Reshaping a minibinder for a Roadblock/LC7 domain

A histidine, set among leucines and glutamates on a helix, marked the site studied here. The target was a Roadblock/LC7 domain-containing protein from Bradymonadaceae, possibly a single domain of it, and the binder had 73 residues. Every structure and binding outcome below was computed, and none was measured.

Target sequence: MDLFTVLEDLSAKLPGCKLASIVELESGMQLACVTAEDAAGAAGADAFQSELFRHLEELVPTLDCDGPLESVVLESSDTTFVSEPVGNTGYFWHVATDGSTTLGFTQAIMRKYRTRIADSVHALVGD

Starting binder sequence: QYLLLIKFVDEDGSISLSLDLVDEPEPVEAEDENTTVYPLEYELDKENNIATFNLVDSVSGDFTIRARFGPSR

Modelled complex:
Amino acid sequence: MDLFTVLEDLSAKLPGCKLASIVELESGMQLACVTAEDAAGAAGADAFQSELFRHLEELVPTLDCDGPLESVVLESSDTTFVSEPVGNTGYFWHVATDGSTTLGFTQAIMRKYRTRIADSVHALVGD
Amino acid sequence: QYLLLIKFVDEDGSISLSLDLVDEPEPVEAEDENTTVYPLEYELDKENNIATFNLVDSVSGDFTIRARFGPSR
């Protein structure tokens, strides 16, 4: 099953899904995306979330934690963003939902698809 | 000690967040009309490895960032 099909399947399971995107962490460049928004909005979200994730990784020593950054949740008044690494691929993915879905449900759906996303990205970008 | 300064930039109807680590705290002022700079305040839940940041942004409203880290080695 290809990567876009996996993302479409995931987005269909999430009421109010605005964006599901897979991004190269260092560059902020999109690998795959399903969005209800326009392309500029999706690219802006990719850049924002990748910069946030990278900066939070830099805080690990300051926070007296030496484990890896596992996930980031950003909650605003109308949108919730959840992001996490895609295995050890150098990619991460993020999902944005409106208020019609709970954070817990979004996290549960992301957990359900985590292995399929990681396998699909690995198959595409290789080793 | 480091402070994380958070900066919002409104660019052609999109909003971007810029995060900077600074070694020493300095007085912060908005340098242009589209930039808001926040000193970073956080709460750390060491039992669950979650850092929580509560941020006020007059353009985008208030928001919360929660970062979960893996266990210490």
């Amino acid at each position: 099953m290809d990567l876009f099909t996996v993302l479409e399947d995931l987005s269909a399971k999430l009421p109010g899904c605005k964006l599901a995107s897979i991004v190269e962490l260092e560059s902020g460049m999109q690998l795959a995306c399903v969005t209800a928004e326009d392309a500029a909005g999706a690219a802006g979200a990719d850049a924002f979330q990748s910069e946030l994730f990278r900066h939070l990784e830099e805080l690990v020593p300051t926070l007296d934690c030496d484990g890896p950054l596992e996930s980031v949740v950003l909650e605003s008044s109308d949108t919730t963003f959840v992001s996490e690494p895609v295995g050890n691929t150098g990619y991460f993915w993020h999902v944005a939902t409106d208020g019609s879905t709970t954070l817990g449900f979004t996290q549960a759906i992301m957990r359900k698809y985590r292995t399929r996303i990681a396998d699909s990205v690995h198959a595409l970008v290789g080793d | 000690q480091y402070l994380l300064l958070i900066k919002f930039v409104d660019e052609d109807g999109s909003i971007s967040l810029s995060l900077d680590l600074v070694d020493e705290p300095e007085p912060v002022e908005a340098e242009d009309e589209n930039t808001t700079v926040y000193p970073l305040e956080y709460e750390l839940d060491k039992e669950n490895n979650i850092a929580t940041f509560n941020l006020v942004d007059s353009v985008s409203g208030d928001f919360t960032i929660r970062a979960r880290f893996g266990p210490s080695r």

The starting binder had no reliably predicted position on the target. It served as the first incumbent, the best design so far, from which each candidate was made. All mutations were in the binder.

Once p.Leu40Trp (strand 3), p.Ile65Val (strand 6) and the loop mutations p.Gly70His and p.Arg73Asp were introduced, the binder was predicted to bind more weakly. Neither version docked convincingly, so contacts could not explain the decline.

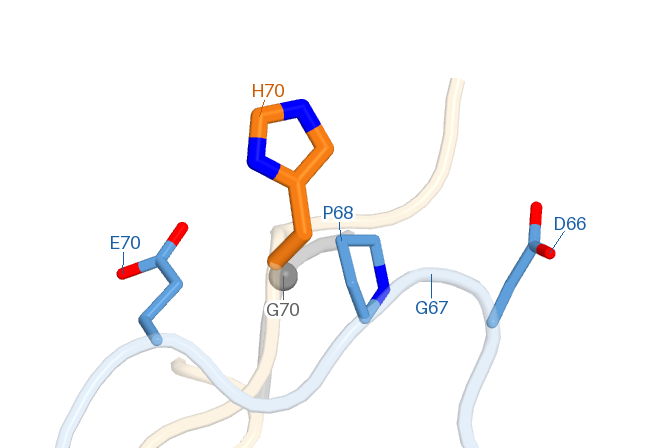
The p.Gly70His mutation near target Asp66, Gly67, Pro68 and Glu70, with the old side chain gray, the new one orange and target residues blue. Throughout, dashed lines are the polar contacts of just the one model drawn; only those that persist from model to model count as bonds in the text.

The next candidate combined p.Tyr2Phe, in a loop, with p.Phe63Tyr and p.Arg68Ala in strand 6, and its predicted affinity seemed about the same as the incumbent's. Moving a hydroxyl between aromatic positions and removing a positive charge left the placement uncertain.

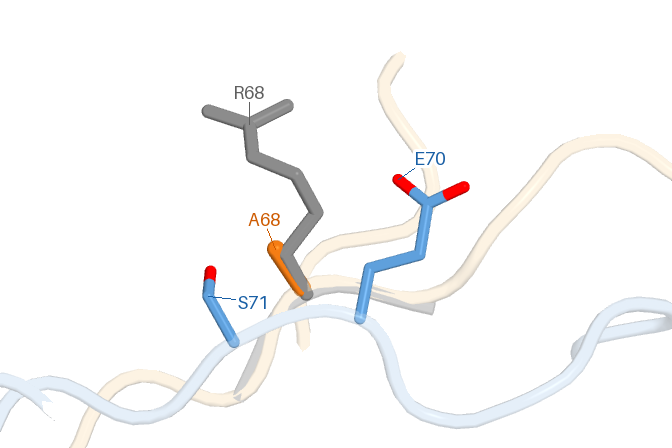
The p.Arg68Ala mutation near target Glu70 and Ser71.

A candidate carrying p.Leu17Asp (strand 2), p.Phe63Val (strand 6) and p.Pro71Val (loop) was modelled as binding less tightly. Aspartate generally suits strands poorly, but there was no dependable interface against which to judge it.

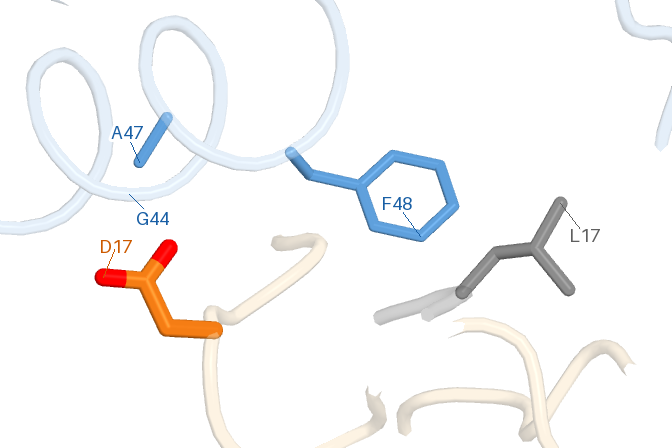
The p.Leu17Asp mutation near target Gly44, Ala47 and Phe48, with the old binder laid onto the new pose.

With p.Phe63Asn, p.Thr64Tyr and p.Ile65Met in strand 6 and p.Gly70Gln in the following loop, there was reason to expect weaker binding. Strand 6 lost two of its strand-favoring, beta-branched residues, although the docking remained too uncertain to identify a cause.

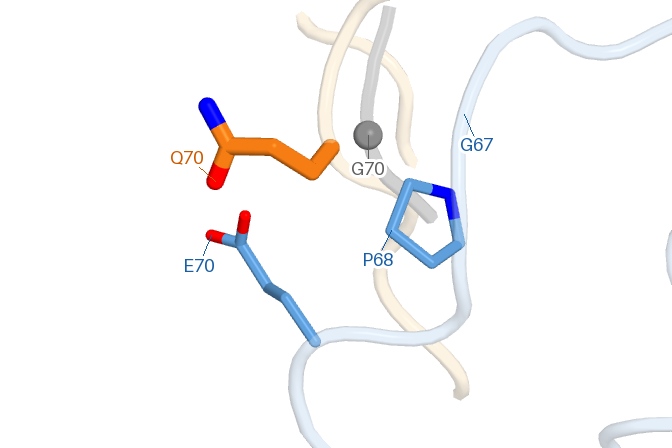
The p.Gly70Gln mutation near target Gly67, Pro68 and Glu70.

Once p.Leu21Lys (strand 2), p.Ile65Trp (strand 6) and p.Ser72Asn (loop) were added, the binder became a weaker one in the predictions. Added charge and bulk produced no credible complex, and the starting design remained the incumbent.

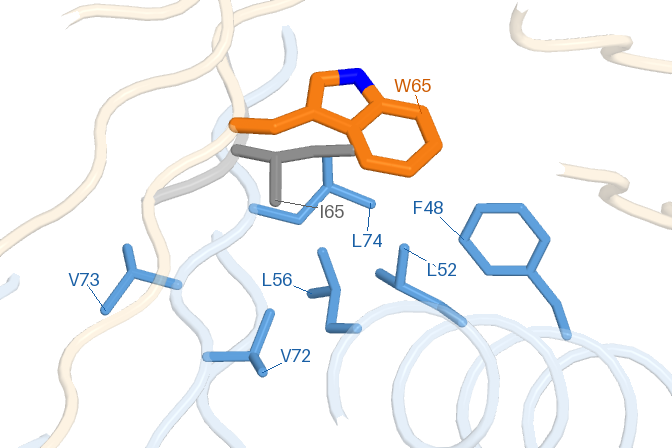
The p.Ile65Trp mutation near target Phe48, Leu52, Leu56 and Leu74.

For p.Asp20Ala (strand 2), p.Phe63Ile and p.Arg66Thr (strand 6) and p.Gly70Ala (loop) together, the computed affinity appeared higher, and this candidate became the incumbent. A definite interface emerged. Binder Ile63 rested against target Leu74, and binder Thr66 formed a backbone-to-backbone hydrogen bond with target Val73. Binder Ala70 bonded likewise to target Pro68 and lay against Pro68 and Glu70, while binder Ala20 grazed target His55. Beta-branched isoleucine and threonine may have helped strand 6 pair with the target's strand, but no mutation could be credited individually.

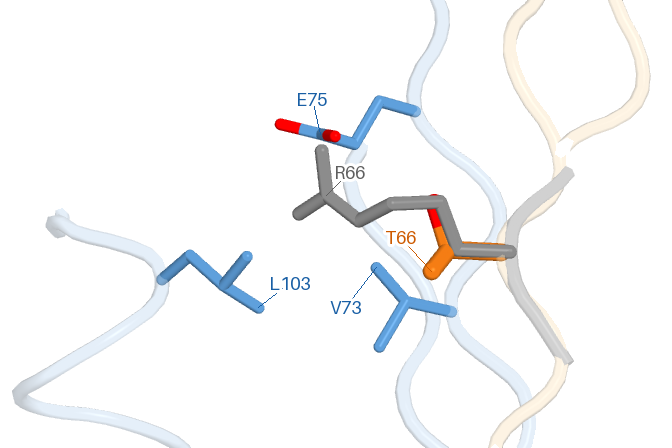
The p.Arg66Thr mutation near target Val73, Glu75 and Leu103.

The candidate with p.Leu17Met and p.Leu21Glu in strand 2 and p.Ala67Phe and p.Phe69Tyr in strand 6 was predicted to bind less tightly than the new incumbent. Its placement became unreliable. Binder Leu17 had touched target Phe48, and binder Leu21 had lain across target His55, Glu58 and Leu59. Binder Ala67 had met target Leu56, and binder Phe69 had nestled among target Val60, Leu63, Cys65 and Leu69. Repulsion from target Glu58 or crowding along strand 6 could have contributed.

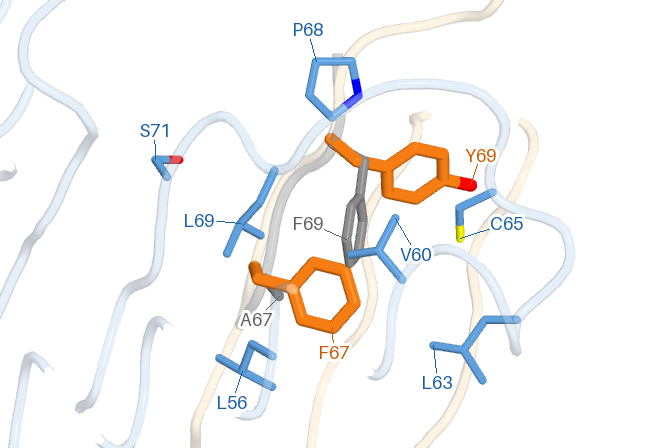
The p.Phe69Tyr and p.Ala67Phe mutations near target Leu56, Val60, Leu63, Cys65 and Leu69.

Combining p.Leu17Asp and p.Leu21His in strand 2 with p.Ile65Tyr in strand 6 gave reason to expect far weaker binding. No trustworthy complex remained. All three positions had supplied aliphatic contacts, binder Ile65 to target Leu52 and Leu74, and charged or bulkier polar replacements plausibly suited those surfaces poorly.

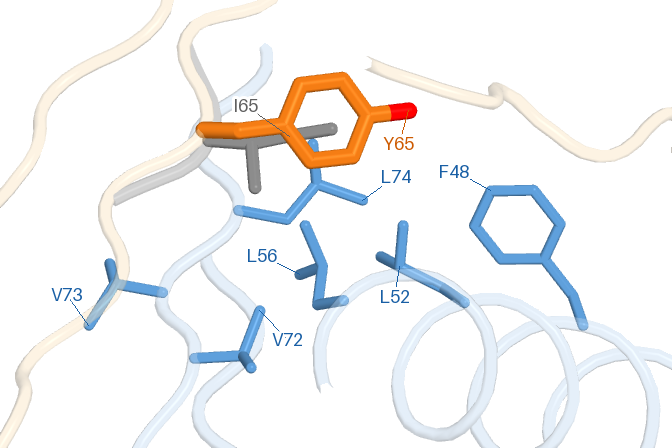
The p.Ile65Tyr mutation near target Phe48, Leu52, Leu56 and Leu74.

Once p.Leu17Met was introduced alone in strand 2, predicted binding was neither tighter nor weaker, and the incumbent stayed. Methionine, similarly hydrophobic, took over leucine's contact with target Phe48, and binder Ala70 gained a backbone bond to target Gly67. The earlier decline involving this mutation therefore probably owed more to its companions.

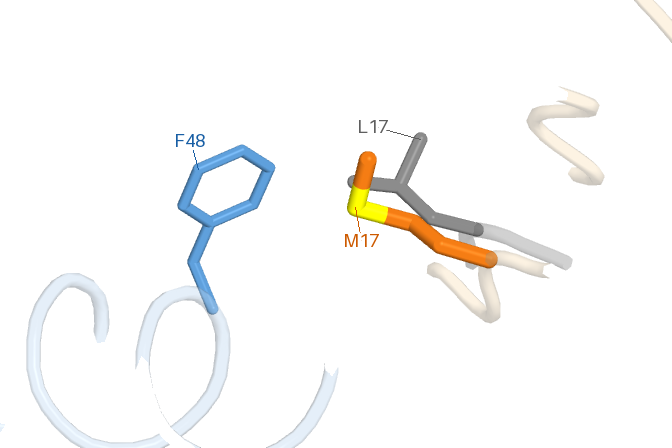
The p.Leu17Met mutation near target Phe48, with the old binder laid onto the new pose.

The modelled affinity of the p.Ala67Asn candidate, altered only in strand 6, was seemingly far lower. Alanine had sat against target Leu56, whereas asparagine left the binder without a reliable placement. The position apparently needed a small nonpolar side chain, which would also fit the earlier result involving phenylalanine.

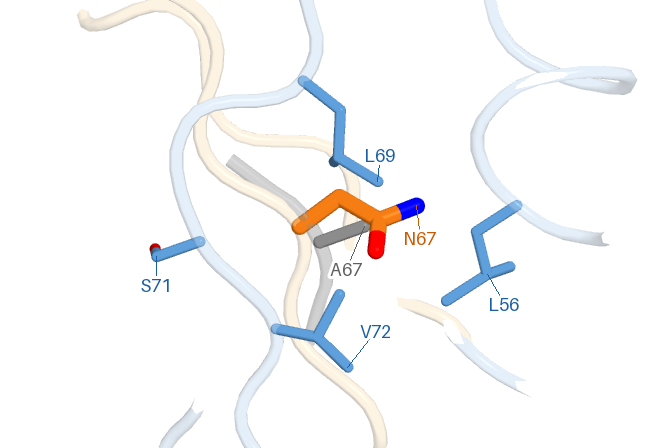
The p.Ala67Asn mutation near target Leu56, Leu69, Ser71 and Val72.

A candidate bearing p.Leu5Phe (strand 1), p.Leu19Gly and p.Leu21Met (strand 2) and p.Tyr42Phe (loop) was computed to bind about as tightly as the incumbent, which was retained. Binder position 5 traded contact with target Phe48 for a glancing one with His55. Binder Leu19 had covered target Phe48, Leu52 and His55, yet neither Gly19 nor Met21 touched the target consistently. Binder Phe42 still met target Leu63, and the backbone bond to target Gly67 appeared again. The strand 2 leucines thus seemed dispensable in this combination.

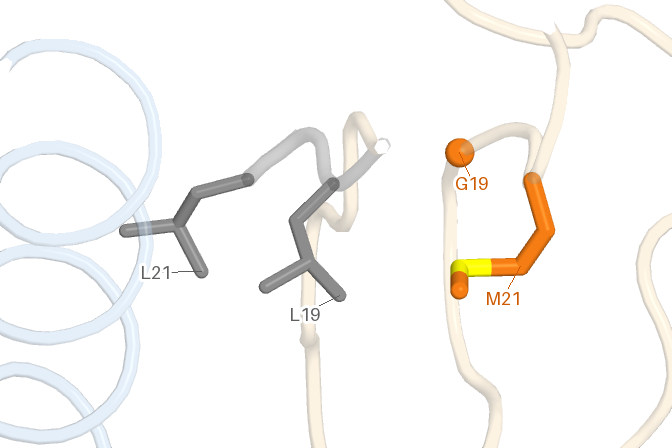
The p.Leu19Gly and p.Leu21Met mutations, with the old binder laid onto the new pose and no target residue close enough to draw.

With p.Leu3Val (strand 1), p.Ala20Asn (strand 2), p.Leu44Ile (strand 4) and p.Phe69Pro (strand 6), binding was expected to be much weaker. The docking became uncertain. Binder Leu3 had leaned on target His55, while Ala20 and Leu44 had only brushed the target. Proline was a likely suspect, since it removed the well-packed Phe69 ring and a backbone hydrogen-bond donor, but it was not tested alone.

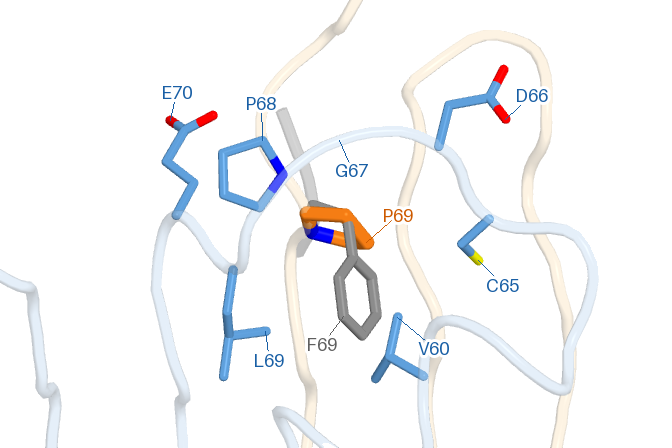
The p.Phe69Pro mutation near target Val60, Cys65, Pro68 and Leu69.

Once p.Leu17Ile and p.Leu21Ala in strand 2 joined p.Thr66Ser and p.Phe69Val in strand 6, the binder was predicted to be weaker. Binder Ile17 reached beyond target Phe48 to Leu52 and His55, and binder Ser66 kept the backbone bond to target Val73. However, binder Ala21 lost steady contact, and the smaller Val69 no longer reached target Leu63 or Leu69. The salt bridge from binder Lys46 to target Asp64 also vanished, as did the contact of binder Ile65 with target Leu52. These losses perhaps outweighed the gains.

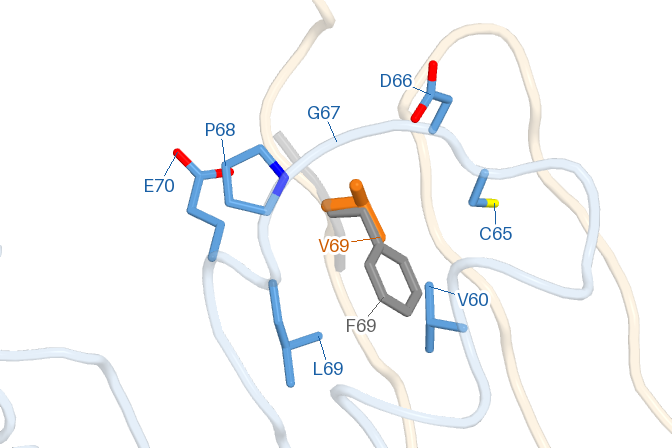
The p.Phe69Val mutation near target Val60, Cys65, Gly67 and Leu69.

For p.Leu19Tyr in strand 2 with p.Ile63Ser, p.Ile65Met and p.Ala67Tyr in strand 6, the predicted affinity appeared far lower. No convincing interface survived. Serine offered little to target Leu74, methionine lacked isoleucine's branching, and tyrosine may have crowded target Leu56, consistent with the other replacements of binder Ala67.

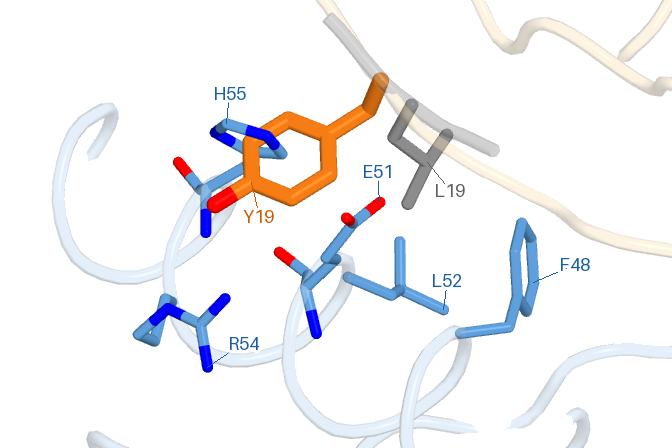
The p.Leu19Tyr mutation near target Phe48, Glu51, Leu52 and His55, with the variant laid onto the earlier design's pose.

The candidate with p.Leu19Ser (strand 2), p.Tyr42Pro (loop) and p.Leu44Lys (strand 4) was modelled as binding more tightly and became the incumbent. Binder Ser19 exchanged leucine's packing for hydrogen bonds to target Glu51 and His55, polar partners suited to a hydroxyl. Binder Pro42 preserved contact with target Leu63, and Lys44 packed there more fully than leucine had, presumably through its aliphatic stem. Binder Ala51 also reached target Leu63, binder Leu3 met target Leu52, and binder Ala70 bonded to target Gly67. The three mutations shared the credit.

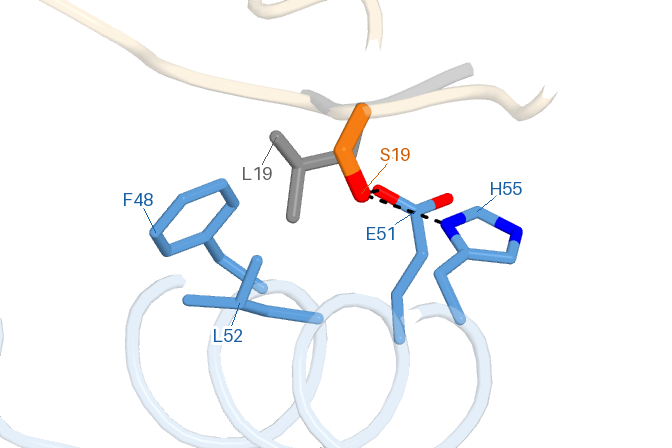
The p.Leu19Ser mutation near target Phe48, Glu51, Leu52 and His55.

There was reason to expect that p.Ala51Leu, in strand 5, made binding stronger, and it too was carried forward. Alanine had touched only target Leu63, whereas leucine also reached Leu59, probably filling space against the hydrophobic helix face. Contacts shifted elsewhere: binder Tyr2, Leu4 and Lys44 met target Leu59, Leu52 and Thr62, respectively, while binder Leu3, Leu5 and Pro42 each gave up a contact.

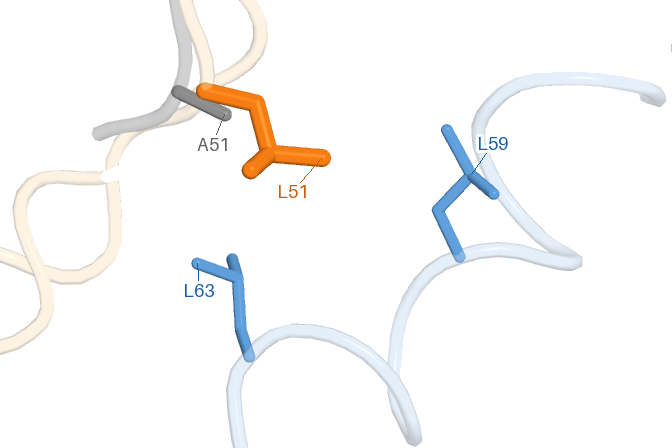
The p.Ala51Leu mutation near target Leu59 and Leu63.

Once p.Phe8Lys (strand 1), p.Ala30Pro (loop) and p.Phe69Tyr (strand 6) were introduced, predicted binding weakened. Binder positions 8 and 30 had no consistent target contact before or after. Phe69 had touched target Leu56, Val60, Leu63, Pro68 and Leu69, but Tyr69 met only Val60 and Cys65, and the preceding shifts elsewhere reversed. The hydroxyl probably fitted this nonpolar pocket poorly, although the other mutations could have disturbed the fold.

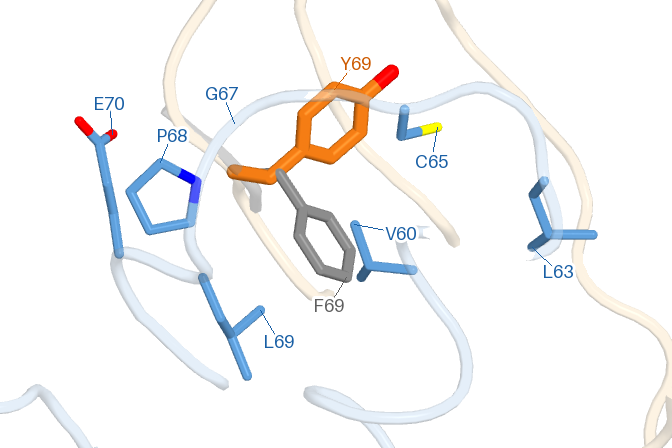
The p.Phe69Tyr mutation near target Val60, Leu63, Cys65 and Leu69.

The best design overall was therefore the p.Ala51Leu candidate, which also retained p.Leu19Ser, p.Asp20Ala, p.Tyr42Pro, p.Leu44Lys, p.Phe63Ile, p.Arg66Thr and p.Gly70Ala. Its interface was modelled with confidence, and its predicted binding was far better than the starting design's.

Final binder sequence: QYLLLIKFVDEDGSISLSSALVDEPEPVEAEDENTTVYPLEPEKDKENNILTFNLVDSVSGDITITARFAPSR

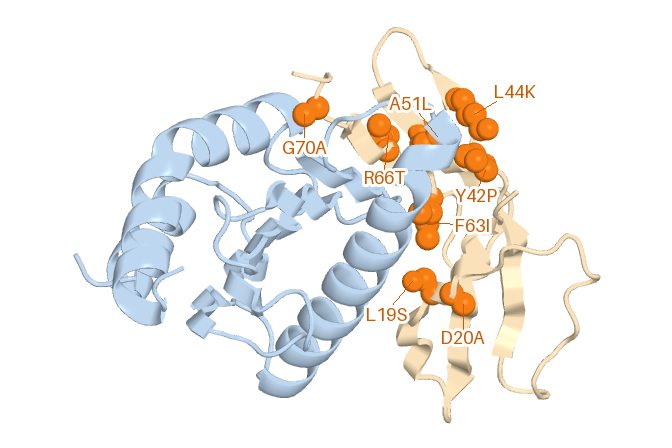
The whole final complex, with the target pale blue, the binder pale orange and side chains that differ from the start as orange spheres.

The predictions favored a binder that paired with the target's strand while covering the neighboring hydrophobic helix face. Binder positions 64, 66, 68 and 70 supplied backbone bonds along the target from Glu75 back to Gly67. Between them, the preferred side chains were isoleucine at 63 and 65 against target Leu74, alanine at 67, and phenylalanine at 69 in the pocket around target Val60.

Over the helix, the models favored leucine at binder position 51 against target Leu59 and Leu63, and leucine or methionine at 17 against target Phe48. The polar margins accommodated binder Ser19 beside target Glu51 and His55, and binder Lys46 beside target Asp64. The clearest thing to avoid was asparagine at binder position 67. On evidence from combined mutations only, the predictions also disfavored aromatics at 65 and 67, aspartate at 17, and tyrosine, valine or proline in place of Phe69.